Designing a nanobody against a Laceyella sterol carrier protein

The target is a sterol carrier protein from Laceyella, or possibly one domain of it. The binding site spans a helix, a strand and neighboring loops.

Target sequence: MELIRIFTSMAEKINQDPTGISHLNDVYQLEVTSGIYQVRFADGQAEWAEGNKWEPTCSLQIKDEDLLKLVTGKLGATTAVMMGKLKVKGSIEAALRLQKVLKHYAS

Starting nanobody: EVQLVESGGGVVQPGGSLRLSCAASGFTIDDAAMYWYRQAAGIERELIASILISGSTNYVDSVKGRFTISRDNSENTMYLQMNSLRAEDTGLYYCAKSVLERIGGIYRYNPENYVWGQGTLVTVSS

Co-folded model of the target and the binder:
């Protein structure tokens, strides 16, 4: 289950230093090859779930392998959208906030 | 059973050094994110240093450059090297192992449910 490792690794980084998400109140729905997942940033915390526990601010469609590359910094978000690897629905501003989160924790 | 045992606390003068140890049993030290917290009198525990499964480390600003977190997989032990100690570093130092909480299908890290050691006292005074 490589996606569980991705979520766990990112949650660990955020838990050690929540400053990259401290002002967020967003729900990101991840529609990936292996299923539907949600990540919630609120109250300086990151939580995640399988399925649809919360109303999404933004939905992202991406394959499992491309999500791994995106989170590890091996694929840029703009590049992924231009190549058709990442599709964004809902709030574009929320998607931009997520990009900042990924950059903050990738470095 | 998972256990953490801290050692290495003591009394030291300002500018001195101490090395804290956190001996782990019941799990392999590099299988979880590990943390050092400290608690001064009248203050809530504060996170001061972390080492992730990957080995990536992080520190709060007040200890950056003075403290170093590390682990030794062959000893199954995490360490905190504390240099240039100051009076405000006085407190009870805890190590903690992360635990991923799952309640109602929602996953999060909750420090109240981590595995905690008993704490080791560090006193910095003349």
């Amino acid at each position: 289950m490589e996606l569980i490792r991705i979520f766990t690794s990112m949650a660990e980084k955020i838990n050690q230093d929540p400053t990259g998400i401290s002002h967020l109140n967003d729900v990101y729905q991840l529609e990936v090859t292996s299923g539907i997942y949600q990540v919630r940033f609120a109250d300086g915390q990151a939580e995640w779930a399988e399925g649809n526990k919360w109303e999404p601010t933004c939905s992202l469609q991406i394959k499992d392998e491309d999500l791994l590359k995106l989170v590890t910094g091996k694929l840029g978000a703009t590049t992924a959208v231009m190549m058709g690897k990442l599709k964004v629905k809902g709030s574009i501003e929320a998607a931009l906030r997520l990009q900042k989160v990924l950059k903050h924790y990738a470095s | 059973e998972v256990q953490l045992v801290e050692s290495g606390g003591g009394v030291v003068q300002p500018g001195g050094s101490l090395r804290l140890s956190c001996a782990a049993s019941g799990f392999t030290i590099d299988d979880a994110a590990m943390y050092w917290y400290r608690q001064a009198a009248g203050i809530e525990r504060e996170l001061i240093a972390s080492i992730l499964i990957s080995g990536s480390t992080n520190y709060v600003d007040s200890v950056k450059g003075r403290f170093t977190i590390s682990r030794d997989n062959s000893e199954n032990t995490m360490y905190l090297q504390m240099n240039s100690l100051r009076a405000e570093d006085t407190g009870l130092y805890y190590c903690a192992k992360s635990v991923l909480e799952r309640i109602g299908g929602i996953y999060r890290y909750n420090p109240e449910n981590y595995v905690w050691g008993q704490g080791t006292l560090v006193t910095v005074s003349s």

All structures and binding effects here come from computation rather than measurement. Residues are numbered sequentially along each chain, not by an antibody scheme.

Initially, the binder's CDR1 and CDR2 loops meet the target helix at E12, K13 and Q16. CDR3 reaches both that helix and the target's E47, W48 and W54. Each mutant is built from and compared with the best design so far, the parent sequence.

Problem: What does S56→T do in CDR2?

Solution: Predicted binding is about the same, so the parent sequence stays. Serine has no steady target contact, and the slightly larger threonine only grazes the target's Q16.

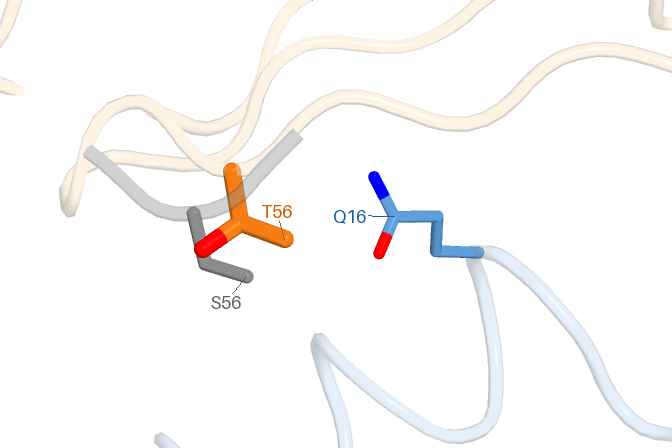
S56→T near target Q16, with the old side chain gray, the new one orange and target residues blue. Each close-up shows one of several predicted models, with close polar atoms joined by dashes; some don't hold up in repeat predictions, and the text doesn't count them.

Problem: What about L52→D in CDR2 with R108→H in CDR3?

Solution: Computed binding goes down sharply. Binder L52 rests against target K13, and binder R108 forms a salt bridge with target E47, but the mutant cannot be placed reliably. Losing either leucine's nonpolar surface or arginine's charge could be responsible.

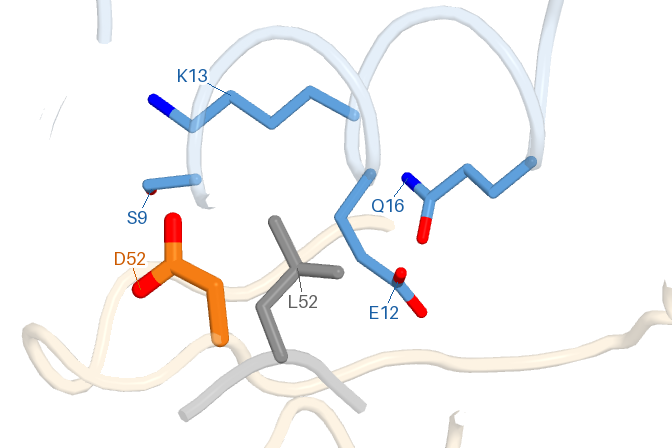
L52→D beside target E12, K13 and Q16.

Problem: How do I53→R and T57→I fare in CDR2?

Solution: They are predicted to boost binding, and both join the parent sequence. Where isoleucine hardly reaches the target's E12, arginine lies against it and forms a salt bridge. Binder I57 gains just a glancing touch on target Q16. The charge pair is a plausible explanation, though neither substitution is tested alone.

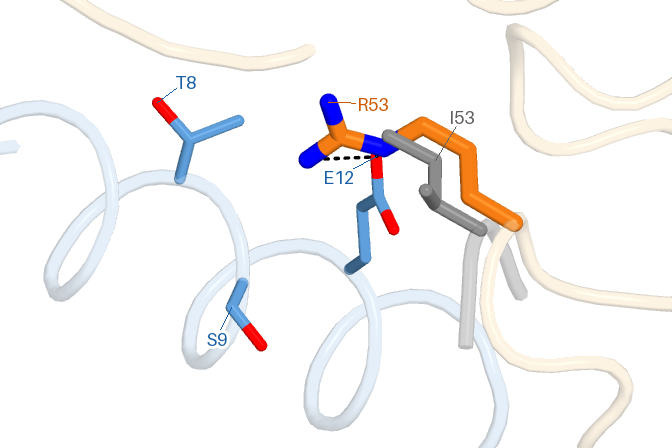
I53→R beside target T8, S9 and E12.

Problem: What happens when N58→T in CDR2 accompanies R108→H?

Solution: Predicted binding is much weaker, with no dependable bound structure. In the parent sequence, N58 meets target Q16 and R108 meets target E47. Histidine, shorter and mostly neutral, may suit that glutamate poorly, but again it does not come alone.

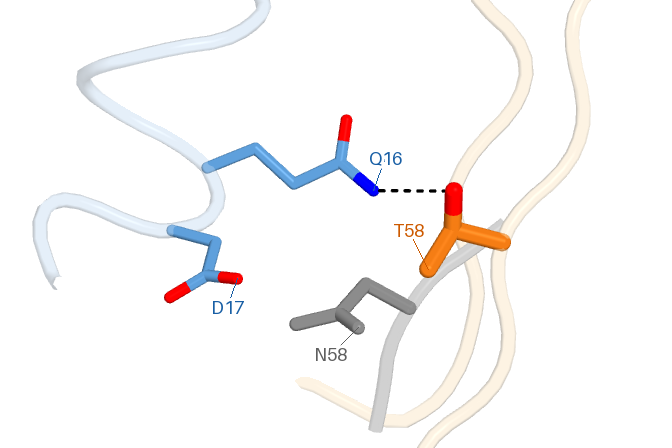
N58→T near target Q16 and D17.

Problem: What does S56→T do in the current parent sequence?

Solution: It is predicted to be harmless but brings no gain, so serine stays. Binder position 56 now hydrogen-bonds to target Q16 through its backbone, which either residue can do.

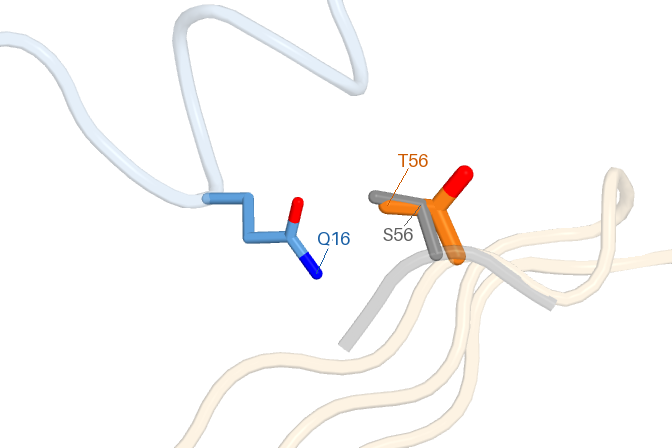
S56→T beside target Q16.

Problem: What follows from N58→S in CDR2 with S98→P and G105→K in CDR3?

Solution: Computed binding goes up greatly, and all three are carried forward. Binder G105 only skims the target, whereas K105 lies against target E50 and makes a backbone-to-backbone hydrogen bond with it. Binder Y107 also gains packing and a hydrogen bond with E50, while binder I106 and R108 lose their packing against target E47.

The binder's S58 keeps the contact with target Q16, and its P98 newly brushes target N15. Better pairing along the strand and a loop stiffened by proline may both contribute, but their effects cannot be separated.

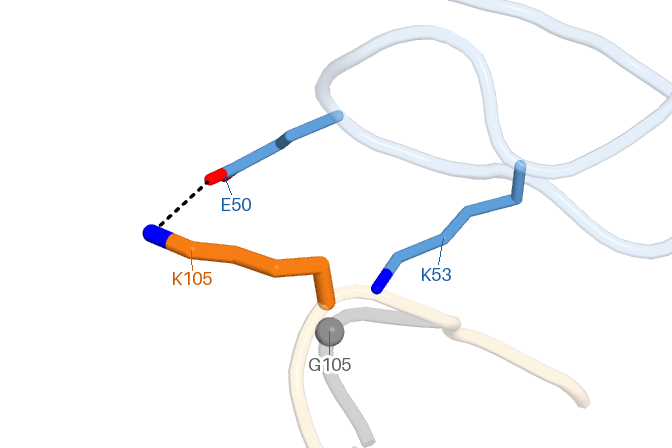
G105→K beside target E50 and K53.

Problem: How does G104→D in CDR3 affect binding?

Solution: It is expected to enhance affinity and enters the parent sequence. Glycine has no steady contact, while aspartate makes a salt bridge and a backbone hydrogen bond with the target's K53. A negative charge seems well matched to this loop lysine.

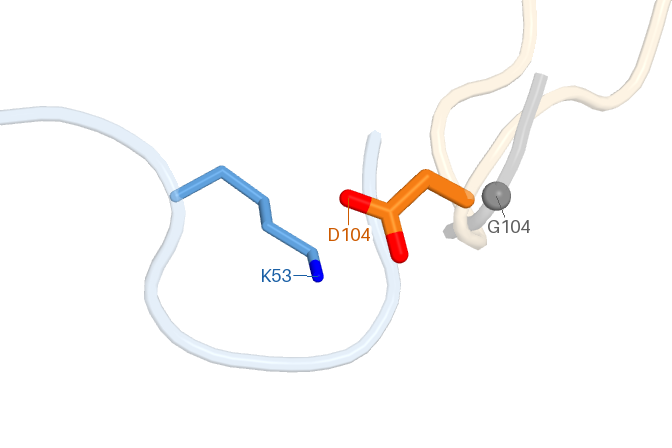
G104→D beside target K53.

Problem: What if R53→K and S56→E in CDR2 join Y107→I in CDR3?

Solution: The trio is predicted to diminish binding severely, leaving no credible complex. Beforehand, binder R53 pairs with target E12, and the binder's S56 backbone bonds to target Q16. Binder Y107 packs and hydrogen-bonds with target W48 and E50. Isoleucine lacks its ring and hydroxyl, though the other substitutions may matter too.

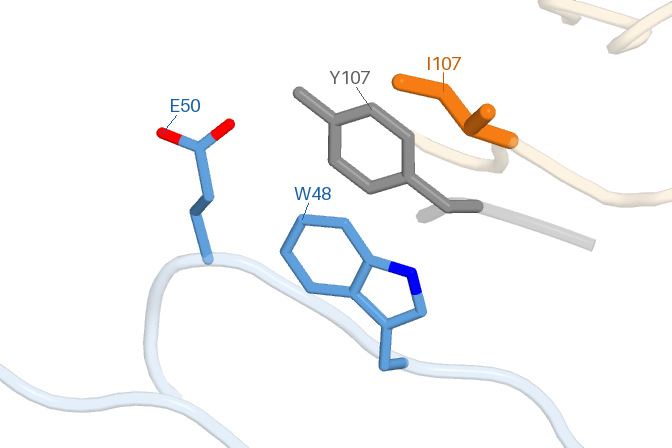
Y107→I laid onto the earlier pose, near target W48 and E50.

Problem: What does Y109→N do in CDR3?

Solution: Predicted binding is far weaker, and the mutant's placement is uncertain. Tyrosine covers A11, E12 and N15 on the target helix, a surface that asparagine is probably too small to span.

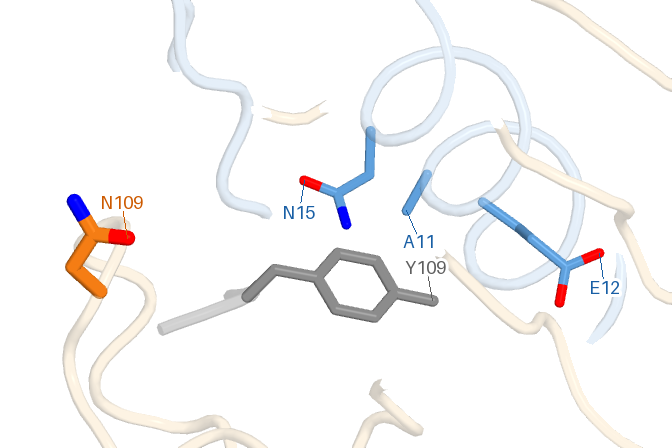
Y109→N laid onto the earlier pose, near target A11, E12 and N15.

Problem: How does CDR3 respond to L100→K with R108→Y?

Solution: Computed binding drops steeply, and no reliable arrangement emerges. In the parent sequence, L100 grazes target T8 and W48, and R108 is back against target E47. Removing a positive charge beside glutamate, or adding one near tryptophan, could be costly.

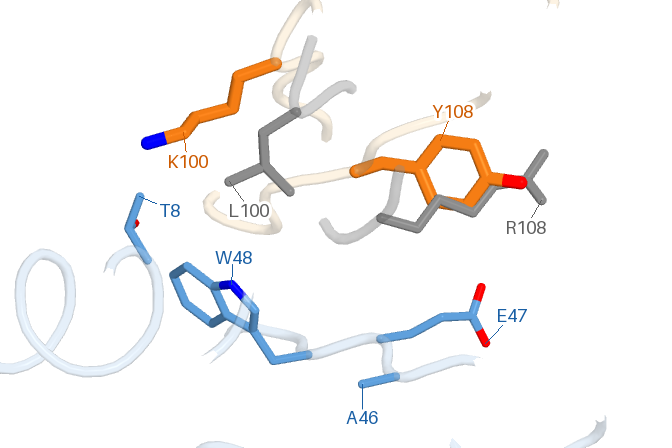
R108→Y and L100→K laid onto the earlier pose, near target T8, E47 and W48.

Problem: And I106→Y, also in CDR3?

Solution: It is predicted to be very harmful, with no trustworthy bound model. Isoleucine nestles against the target's K53 and W54, where a longer aromatic side chain may not fit.

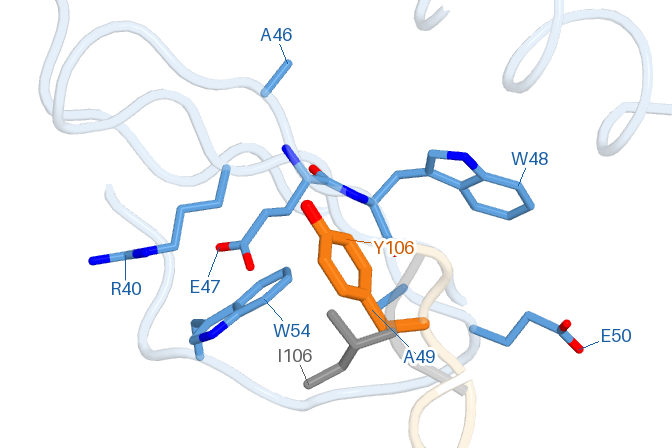
I106→Y laid onto the earlier pose, near target E47, A49 and W54.

Problem: What comes of A33→S in CDR1 with Y109→T?

Solution: The pair is expected to reduce affinity greatly, and the new contacts are uncertain. Binder A33 and Y109 both touch target E12, with the tyrosine also covering A11 and N15. Added polarity or the missing ring might disrupt this patch.

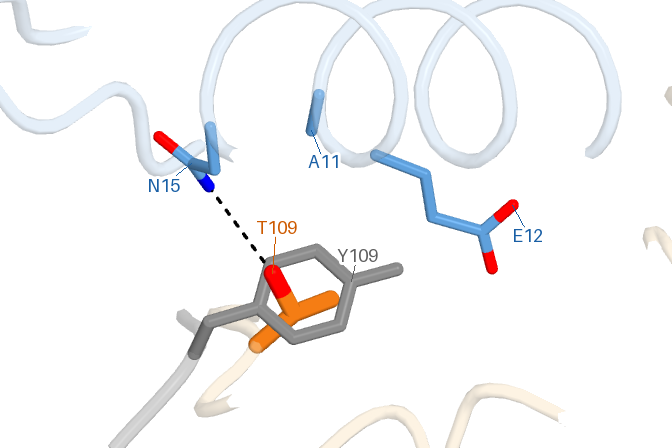
Y109→T near target A11, E12 and N15.

Problem: What do S56→D, I57→T and P98→G do together?

Solution: Predicted binding is much weaker. Binder position 56 loses its backbone hydrogen bond to target Q16 and only brushes that residue and target S107. Position 57 still grazes Q16, while position 98 loses its faint touch on target N15. The lost bond or a floppier CDR3 could explain the decline.

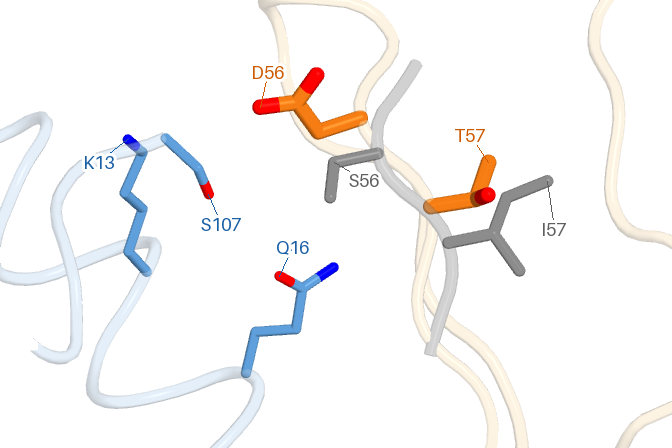
S56→D and I57→T near target K13, Q16 and S107.

Problem: How does L52→Q fare in CDR2?

Solution: Computed binding goes far down. Leucine contacts the target's E12, K13 and Q16. Glutamine loses K13 but adds a hydrogen bond to Q16, against which binder L47 and S50 now pack too. These gains apparently cannot replace leucine's nonpolar fit against the carbon chains of the helix residues.

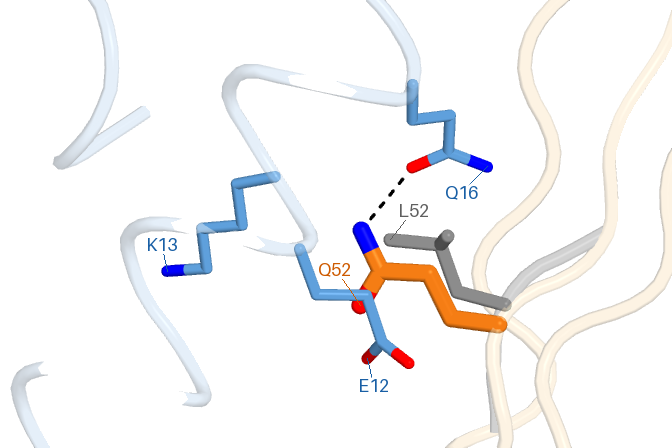
L52→Q beside target E12, K13 and Q16.

Problem: What is the effect of A33→R in CDR1?

Solution: It is predicted to diminish binding greatly, and no convincing complex forms. Alanine sits directly against target E12. Arginine offers a complementary charge, but there is probably too little room for it.

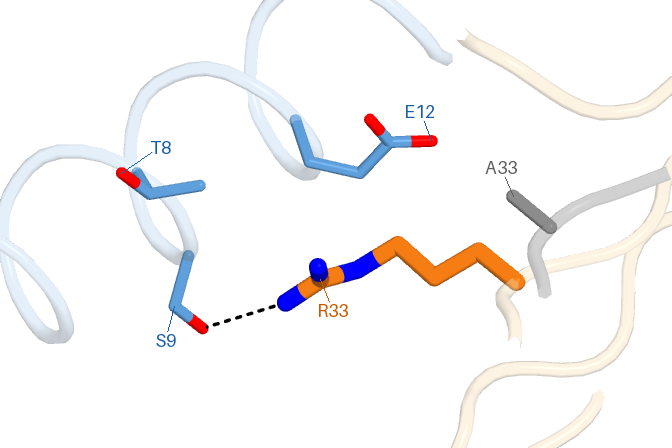
A33→R near target T8, S9 and E12.

Problem: What about K105→D with Y107→R in CDR3?

Solution: Expected affinity falls sharply, and the binder has no clear placement. The original K105 and Y107 pair their backbones with target E50 and W48, respectively. Aspartate may be repelled by E50, and arginine may not reproduce tyrosine's packing.

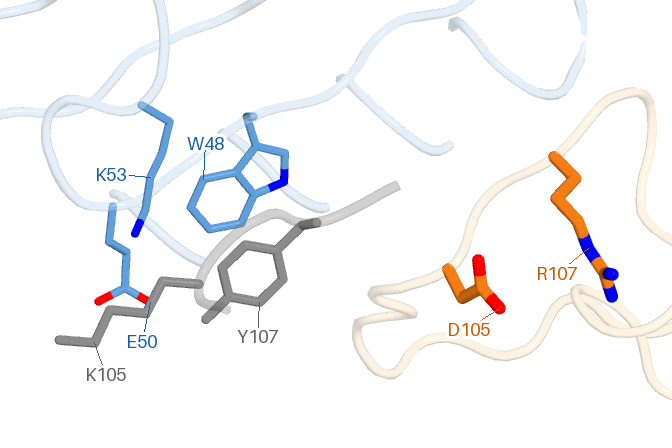
Y107→R and K105→D laid onto the earlier pose, near target W48, E50 and K53.

Problem: What happens with R53→Q and Y109→T?

Solution: Predicted binding is far weaker, without a reliable structure to inspect. Glutamine cannot keep arginine's salt bridge to target E12, and threonine lacks tyrosine's reach across the helix. Either loss could matter.

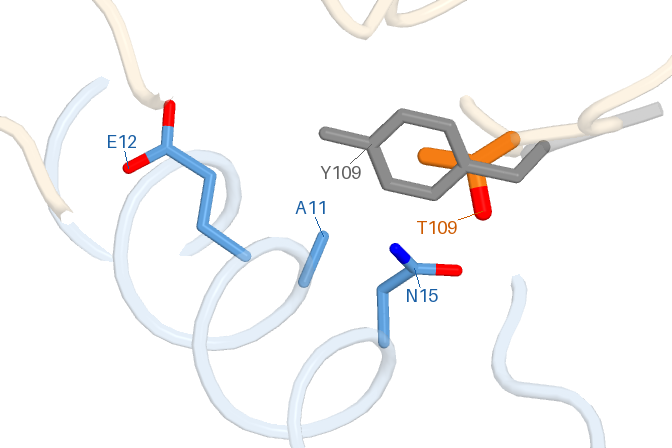
Y109→T beside target A11, E12 and N15.

Problem: How does Y109→L compare with the parent sequence?

Solution: Computed binding goes down heavily. Leucine retains target A11 and E12 but loses N15. Also gone are the hydrogen bonds from binder Y35 to target N15 and binder S56 to target Q16, along with binder L52's contact with E12. Binder L100 now meets target I4 and F7, and binder Y107 meets I4, suggesting that the interface shifts without the ring.

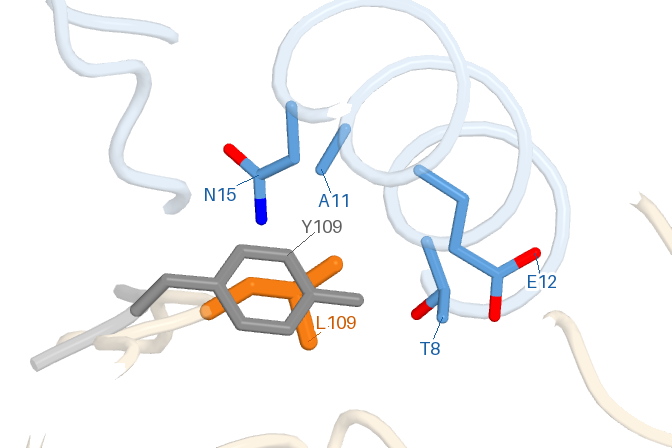
Y109→L near target T8, A11, E12 and N15.

Problem: What does K105→R do in CDR3?

Solution: Predicted binding is essentially unchanged, so lysine stays. Both long, positive residues lie against target E50 and keep the same backbone hydrogen bond.

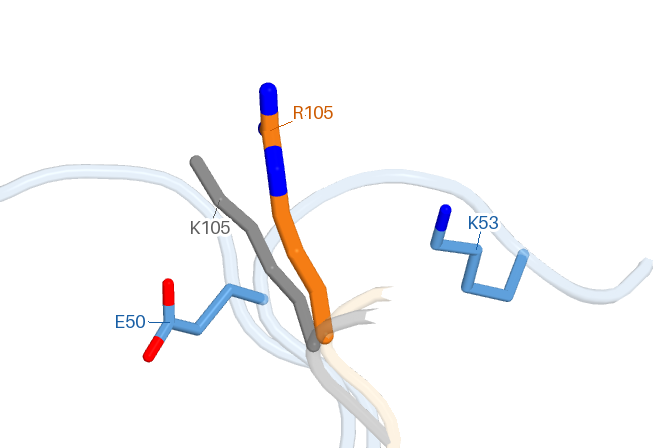
K105→R beside target E50 and K53.

The best design carries I53→R, T57→I, N58→S, S98→P, G104→D and G105→K. Its predicted binding is far stronger than the starting nanobody's, and its interface is modelled with confidence.

Final sequence: EVQLVESGGGVVQPGGSLRLSCAASGFTIDDAAMYWYRQAAGIERELIASILRSGSISYVDSVKGRFTISRDNSENTMYLQMNSLRAEDTGLYYCAKPVLERIDKIYRYNPENYVWGQGTLVTVSS

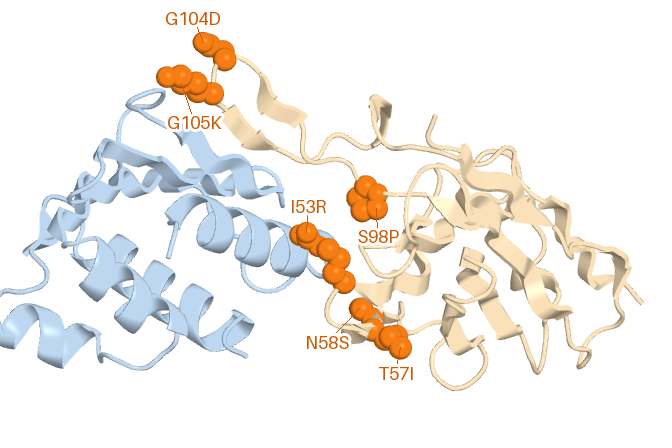
The final complex, with the target pale blue, the binder pale orange and side chains changed from the start as orange spheres.

Along the target helix, the predictions favor a binder with small A33 and positive R53 at E12, nonpolar L52 across E12, K13 and Q16, and aromatic Y109 over A11, E12 and N15. Hydrogen bonds complete the patch, from binder Y35 and Y114 to target N15, and from binder S50 and the S56 backbone to target Q16.

Along the strand and its adjoining loop, they favor backbone pairing supported by matching charges. That means binder D104 at target K53, lysine or arginine at binder position 105 by target E50, and I106 against target K53 and W54. The binder's Y107, R108 and P98 also look worth keeping, although, like R53, they are only ever changed alongside other residues.

The predictions argue against bulky replacements such as arginine at binder position 33 or tyrosine at 106, polar residues at 52, and smaller side chains at 109. On this target, an extra hydrogen bond or an opposite charge seems to help only when the existing fit survives.